# Substitutions in a nanobody designed against proteinase inhibitor I13

The target was proteinase inhibitor I13 from a flowering plant (Pentapetalae), and the sequence used may represent a single domain. Its modelled binding site combined the N-terminal helix with nearby loops and strands.

Target sequence: MASICEQVEQGKTSWPELVGETGECAATTIKNENPLVNTRIILEGTVIPLIYICDRVLIWVNDKGITIQTPTIG

Starting nanobody (VHH) sequence: EVQLVESGGGLVQPGRSLTLSCAASGFTISDYIMGWYRQAPGKQRELVAAIRDGGTLYADSVKGRFTISRDNAKNSIYLQMNSLRPEDTALYYCAALAQESNYEYWGQGTQVTVSS

Predicted structure:
Amino acid sequence: MASICEQVEQGKTSWPELVGETGECAATTIKNENPLVNTRIILEGTVIPLIYICDRVLIWVNDKGITIQTPTIG
Amino acid sequence: EVQLVESGGGLVQPGRSLTLSCAASGFTISDYIMGWYRQAPGKQRELVAAIRDGGTLYADSVKGRFTISRDNAKNSIYLQMNSLRPEDTALYYCAALAQESNYEYWGQGTQVTVSS
């Protein structure tokens, strides 16, 4: 393990159980379970760069603020 | 212009304590993941401890003995190393990961030697 990115990825990296939760609840849970990540709640359809970021978890939500896909590091 | 400068290393006896310091310049540490790594001769460099806003992480081998902390006003992080053991002997590096960039900065390292 030679990098911070590798260490972040040694923790929990995917939260399938949070689909259907509010984005805020998901963000709190994710930061509690992997303290080195940042979360960003994003409305479905928002355009973002297609790059992998090792300390980021995007939380895609619908217009009701409900998480609609598995939050995952990336 | 980004610089990480470690200090505080030295030769200490087993069971004693040492505090390492890392002063950062060229960026504000509160926006980064900051960490301490170490590399012993013949071994891979390994994470010792990391800190970011609201959270810390420790290698299992140092939990309960080492404490990472930061002082945003001095733009510095510290590693308090208690109950030192010969296996903690290593070159200790300060490292920083920029938020959302995957790019890491590294210091020059400070040597810690634990021996009788």
């Amino acid at each position: 393990m030679a990098s911070i990115c590798e260490q972040v990825e040694q923790g929990k990296t995917s939260w399938p159980e949070l689909v259907g939760e509010t984005g805020e609840c998901a963000a709190t849970t994710i930061k509690n379970e992997n303290p080195l990540v940042n979360t960003r709640i994003i409305l479905e359809g928002t355009v973002i760069p297609l790059i992998y970021i090792c300390d980021r978890v995007l939380i895609w939500v619908n217009d009701k603020g409900i998480t609609i896909q598995t939050p995952t590091i990336g | 212009e980004v610089q990480l400068v470690e200090s505080g290393g030295g030769l200490v006896q087993p069971g004693r304590s040492l505090t390492l310091s890392c002063a950062a310049s060229g960026f504000t540490i509160s926006d980064y993941i900051m960490g301490w790594y170490r590399q012993a001769p013949g071994k891979q460099r390994e994470l010792v401890a990391a800190i970011r806003d609201g959270g810390t992480l420790y290698a299992d081998s140092v939990k309960g003995r080492f404490t990472i902390s930061r002082d945003n006003a001095k733009n510095s992080i510290y590693l308090q190393m208690n109950s030192l053991r010969p296996e903690d002997t290593a070159l200790y590096y300060c490292a920083a990961l920029a938020q959302e960039s995957n790019y890491e900065y590294w210091g020059q390292g400070t040597q810690v030697t634990v021996s009788s």

All structures and outcomes below were computational predictions, and binding was never measured. Residues were numbered sequentially along each chain, without an antibody numbering scheme.

In the starting model, the nanobody's three complementarity-determining regions (CDRs) and part of its framework met target S3, I4, C5 and Q7 near the N-terminus, as well as L36, R40 and the loop from Y52 to D55. Each design was built from and compared with the reference, meaning the best design so far, initially the starting nanobody.

## 1. R52H and E104H

Combining R52H in CDR2 with E104H in CDR3 was predicted to be damaging, and neither was kept. Binder R52 had formed a salt bridge with target D55 while lying against L36 and hydrogen bonding to its backbone. Binder E104 had contacted target S3 and I4 and hydrogen bonded to the backbone of I4 and C5. Histidine, being mostly neutral, probably replaced these charged groups poorly. The variant could not be placed reliably on the target, and the two effects were not separable.

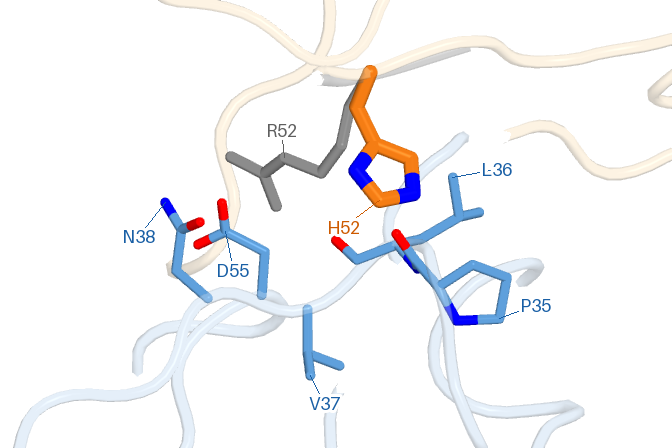
R52H overlaid on the reference pose, with the old side chain in gray, the new one in orange and target residues, including L36 and D55, in blue. Throughout, dashed lines are the polar contacts of just the one model drawn; a bond that most other predictions lack is treated as absent in the text.

## 2. L57I

With L57I in CDR2, predicted affinity fell, so leucine stayed. Binder L57 had rested against target Q7 and L36. Isoleucine has the same size but branches closer to the backbone, which may have spoiled this fit, although the new complex was too uncertain to show it.

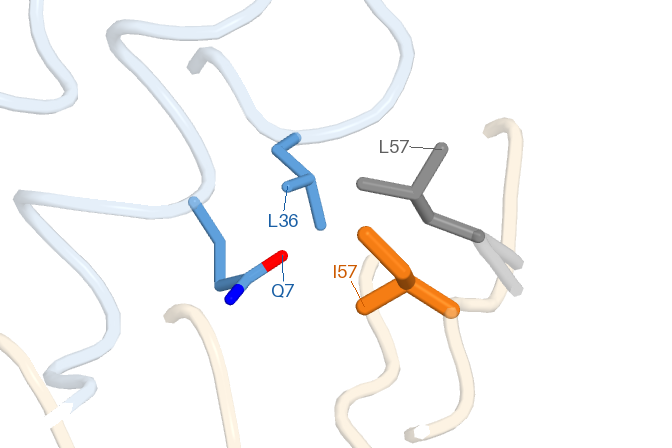
L57I beside target Q7 and L36.

## 3. N102D

The CDR3 substitution N102D ranked lower and was discarded. Binder N102 had touched target C5 and hydrogen bonded to the backbone of Y52 and C54, whereas no dependable contacts emerged for aspartate. The asparagine amide can both donate and accept hydrogen bonds. A carboxylate only accepts them, and its charge would probably be unwelcome beside backbone carbonyls.

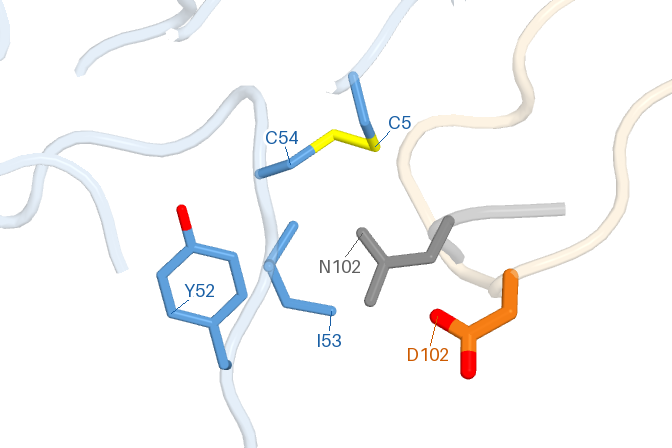
N102D overlaid on the reference pose, near target C5, Y52 and C54.

## 4. A96S

The design carrying A96S in CDR3 was predicted to bind worse and was dropped. Binder A96 had only grazed target I4, and the variant's binding mode was unresolved, so contacts did not explain the result. The added hydroxyl may have disturbed the base of the loop.

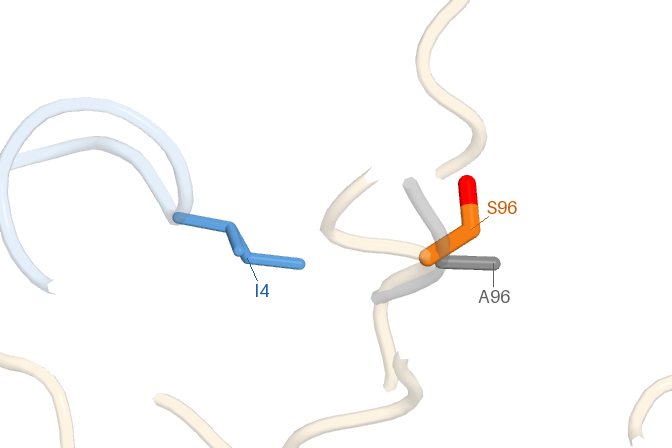
A96S and target I4, superimposed in the reference pose.

## 5. E100M

Predicted affinity fell with E100M in CDR3, leaving the reference unchanged. Binder E100 had formed a salt bridge with target R40 and leaned on I53. Methionine could in principle keep the nonpolar contact but cannot pair with arginine. Loss of the charge was thus a plausible cause, though no reliable complex was obtained.

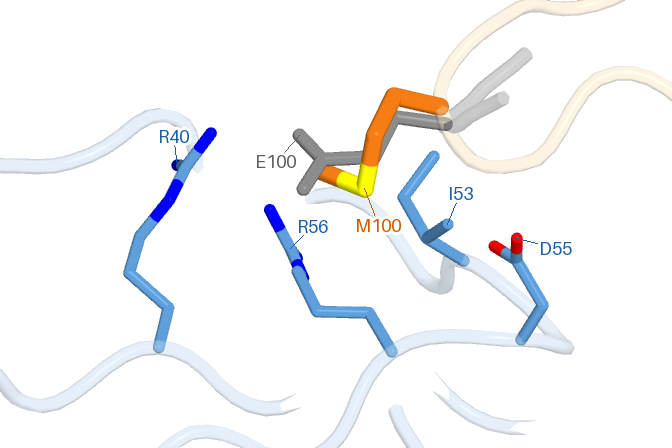
E100M overlaid on the reference pose, near target R40, I53 and R56.

## 6. R52S and E100K

Together, R52S in CDR2 and E100K in CDR3 ranked lower and were not retained. The variant had no well-defined position on the target. Serine could not reproduce the salt bridge from binder R52 to target D55, and lysine put a positive charge where binder E100 had paired with target R40. Either change could have accounted for the decline.

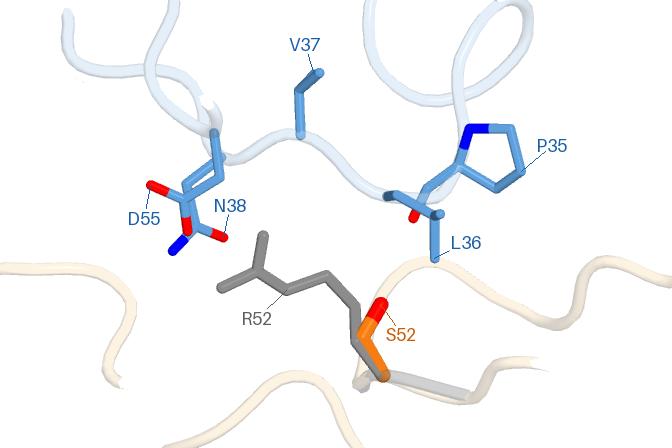
R52S superimposed on the reference pose, beside target L36 and D55.

## 7. Q99M

Q99M in CDR3 was predicted to be damaging and was set aside. Binder Q99 had made only marginal contact with target N38 and D55, and the methionine variant was not placed with confidence. The contacts offered little explanation, although a long nonpolar side chain may have been a poor match for these polar neighbours.

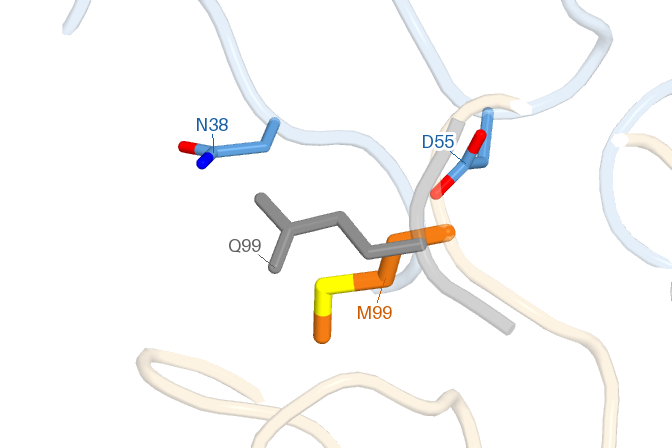
Q99M with target N38 and D55.

## 8. S101L

Introducing S101L into CDR3 lowered predicted affinity, and the reference stood. Binder S101 had just brushed target I53. Leucine might seem a natural partner for isoleucine, but the model gave no trustworthy arrangement for this variant. Its bulk may have crowded the site or altered the loop.

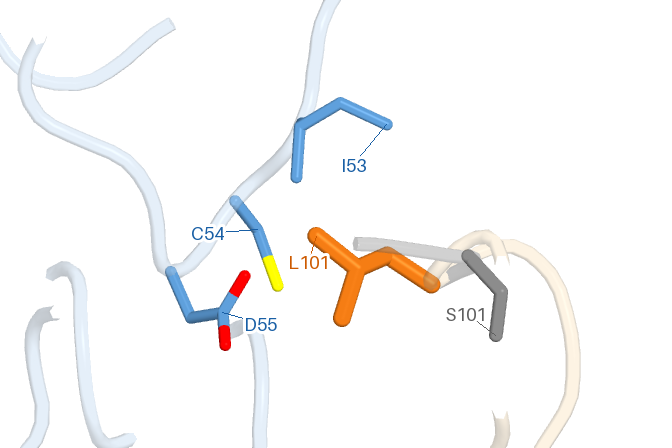
S101L overlaid on the reference pose, next to target I53, C54 and D55.

## 9. R52L

The CDR2 variant R52L was predicted to bind worse, so arginine was retained. The new interface was uncertain. Leucine might still lie against target L36, but its side chain can supply neither the hydrogen bond to that residue's backbone nor the salt bridge to target D55. Nonpolar contact alone therefore appeared insufficient here.

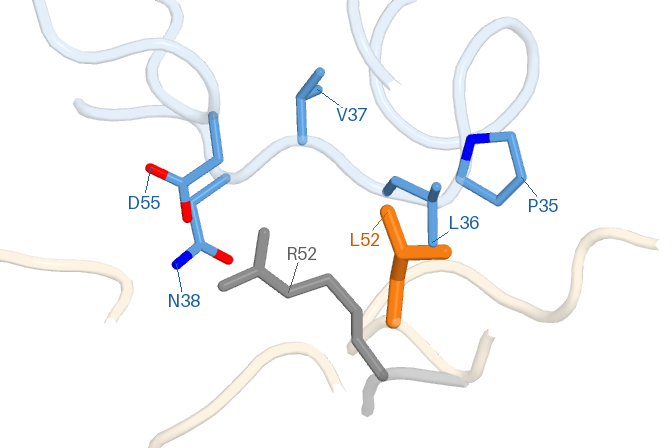
R52L superimposed on the reference pose, near target L36, V37 and D55.

## 10. G54S and Q99P

Combining G54S in CDR2 with Q99P in CDR3 was predicted to be advantageous, and this design became the reference. Binder G54 had made no consistent contact, whereas S54 met target K31 and P35 and hydrogen bonded to the P35 backbone. Binder P99 kept only a glancing contact with target D55, and nearby binder L97 gained packing against that aspartate.

Serine plausibly extended the interface with a small polar group, while proline may have stiffened CDR3 in a useful shape. Neither was tested alone, so the gain belonged to the pair.

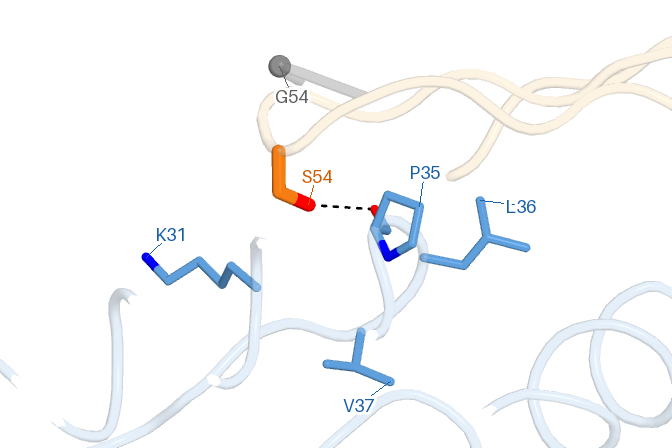
G54S beside target K31, P35, L36 and V37.

## 11. E100D and N102Y

With E100D and N102Y, both in CDR3, predicted affinity fell sharply, and design 10 remained the reference. In that reference, binder E100 paired with target R56 instead of R40, while binder N102 still bonded to the backbone of target Y52 and C54. The variant yielded no credible complex. Aspartate kept the charge with less reach, and tyrosine replaced a compact amide with a large ring, so either could have disrupted the fit.

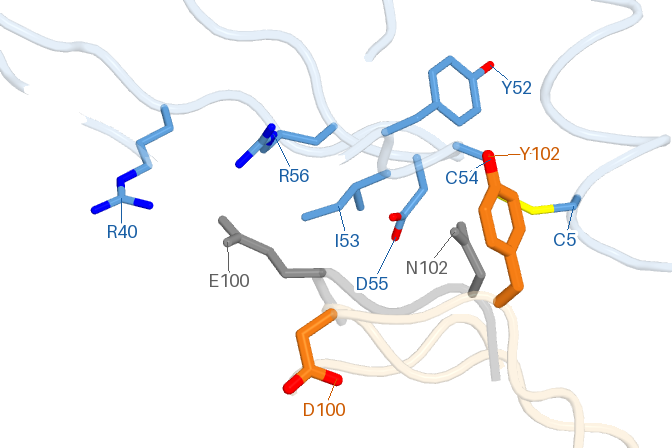
E100D and N102Y among target C5, R40, Y52, C54 and R56.

## 12. A50W and S54Y

The CDR2 pair A50W and S54Y ranked far lower and was rejected. Binder A50 had sat against target L36, and binder S54 against target K31 and P35. Large aromatic side chains in place of these small ones may have kept the surfaces from closing together. The variant's placement was uncertain, and neither substitution could be blamed individually.

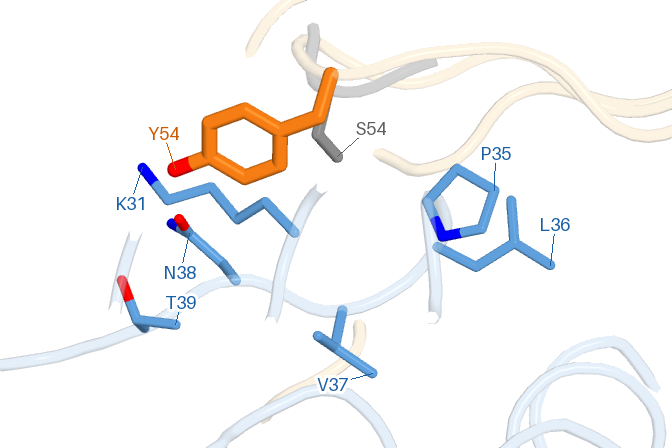
S54Y overlaid on the reference pose, near target K31, P35 and L36.

## 13. S101T

Predicted affinity rose with S101T in CDR3, which joined G54S and Q99P in the reference. Like serine, threonine made only slight contact with target I53, but neighbouring binder E100 now packed against that residue. The benefit may therefore have been indirect, with a small β-branched side chain steadying the loop. Unlike leucine in design 8, threonine kept the hydroxyl and added little bulk.

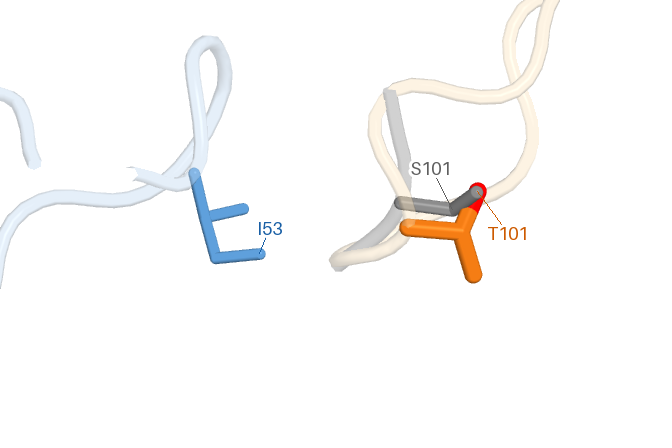
S101T next to target I53.

## 14. E104H

On its own, E104H in CDR3 was predicted to be damaging and was not adopted. Histidine kept the contacts with target S3 and I4 and the hydrogen bond to the I4 backbone. It also packed against target C5 but lost the hydrogen bond to that residue's backbone. A carboxylate suits the exposed backbone NH groups at the start of a helix, and the extra packing apparently did not compensate for its removal.

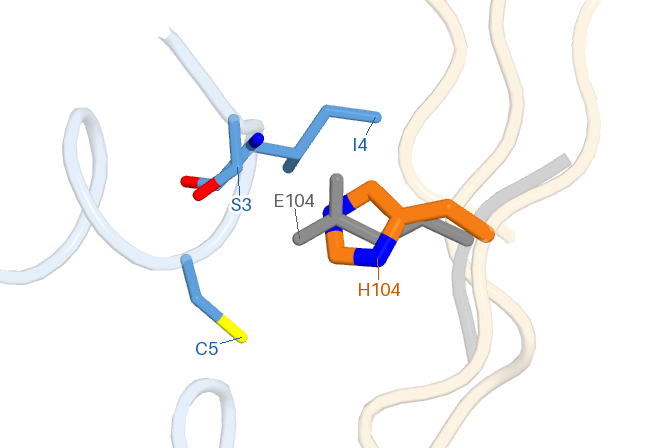
E104H with target S3, I4 and C5.

## 15. R52I and L97F

The design with R52I in CDR2 and L97F in CDR3 was predicted to bind much worse, leaving design 13 as the reference. No reliable binding geometry emerged. Isoleucine lacked the group through which binder R52 had engaged target D55 and the L36 backbone. Binder L97 had fitted against target I4, C5 and D55, where phenylalanine may have been too large, although its effect was not isolated.

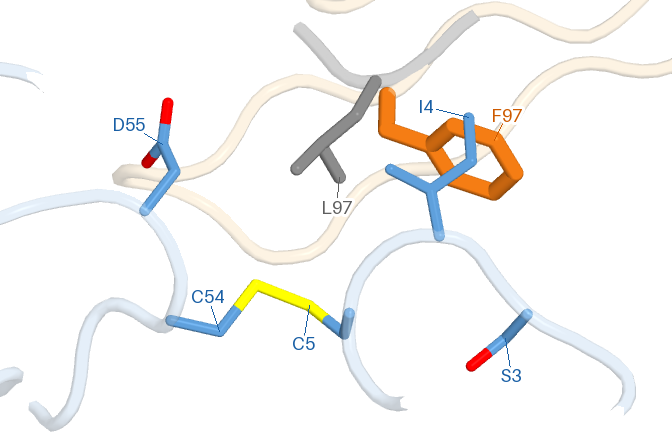
L97F superimposed on the reference pose, beside target I4, C5 and D55.

## 16. I33L

The CDR1 substitution I33L ranked higher and was carried forward. Leucine contacted target I4 and L36, as isoleucine had, and the differences lay elsewhere. Binder framework residue W106 gained contact with target I4. Meanwhile, binder Y37 lost its hydrogen bond to the target S3 backbone, and binder A50 and S54 no longer packed against target L36 and P35, respectively. The altered branching may have let the nanobody settle differently around target I4, but these mixed changes did not clearly explain the gain.

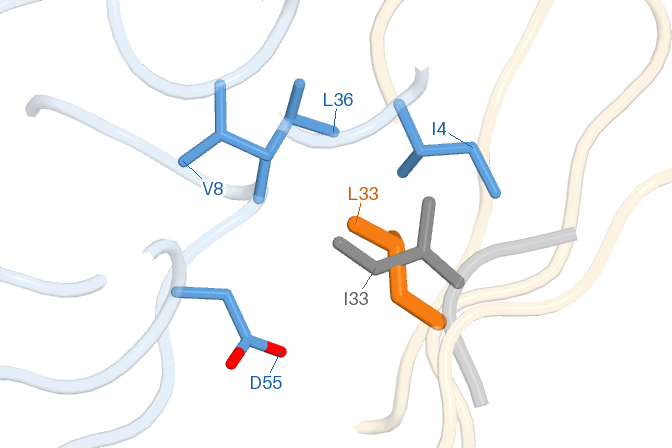
I33L near target I4, V8, L36 and D55.

## 17. R52M

R52M in CDR2 was predicted to be severely damaging and was not kept. Binder R52 had lain along target L36 and V37, bonded to the L36 backbone and paired with D55. Methionine is also long and flexible, yet its variant could not be positioned with confidence. Together with R52L, this suggested that the position depended on arginine's charge and hydrogen bonding.

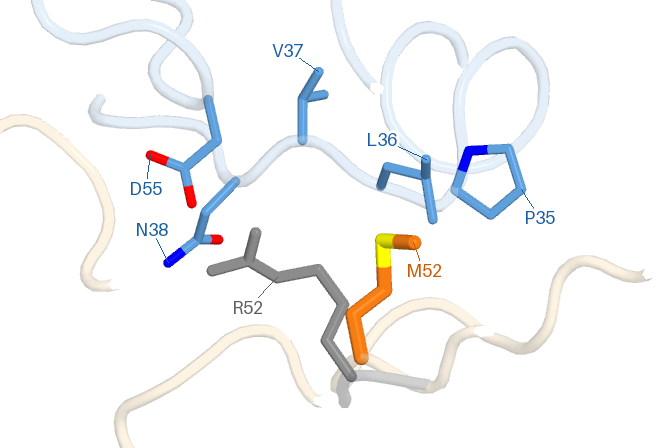
R52M overlaid on the reference pose, with target L36, V37 and D55.

## Final design and preferences of the target

Design 16 was the best overall. It carried I33L, G54S, Q99P and S101T, ranked far higher than the starting nanobody and had a confidently predicted interface.

Final sequence: EVQLVESGGGLVQPGRSLTLSCAASGFTISDYLMGWYRQAPGKQRELVAAIRDSGTLYADSVKGRFTISRDNAKNSIYLQMNSLRPEDTALYYCAALAPETNYEYWGQGTQVTVSS

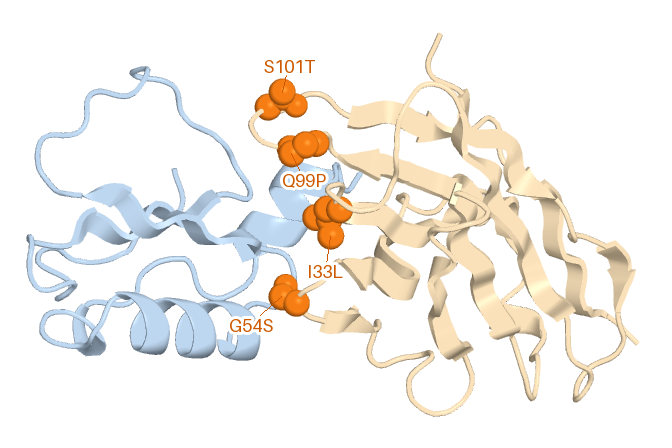
The final complex, with the target in pale blue, the binder in pale orange and side chains that differ from the start as orange spheres.

The predictions favoured a nonpolar centre around target I4 and L36. Binder L33 touched both, while binder Y37, A95, L97 and W106 surrounded I4 and binder L57 covered L36. Shape appeared to matter, since leucine outranked isoleucine at both binder positions 33 and 57.

Around this centre, the models preferred specific polar side chains on the binder: arginine at 52 for target D55 and the L36 backbone, and glutamate at 100 for a target arginine, R56 in the final complex. They also favoured asparagine at 102 for the backbone of target Y52 and C54, and glutamate at 104 for the start of the target helix. At the periphery, threonine was preferred at 101, as was serine at 54 in combination with proline at 99.

The predictions argued against replacing binder R52, removing the charge of E100 or E104, or adding a negative charge at 102. A96S, Q99M and S101L were disfavoured even though those positions scarcely met the target. Large aromatic residues at binder positions 50, 54, 97 and 102 also warranted caution, although each was tested only alongside another substitution.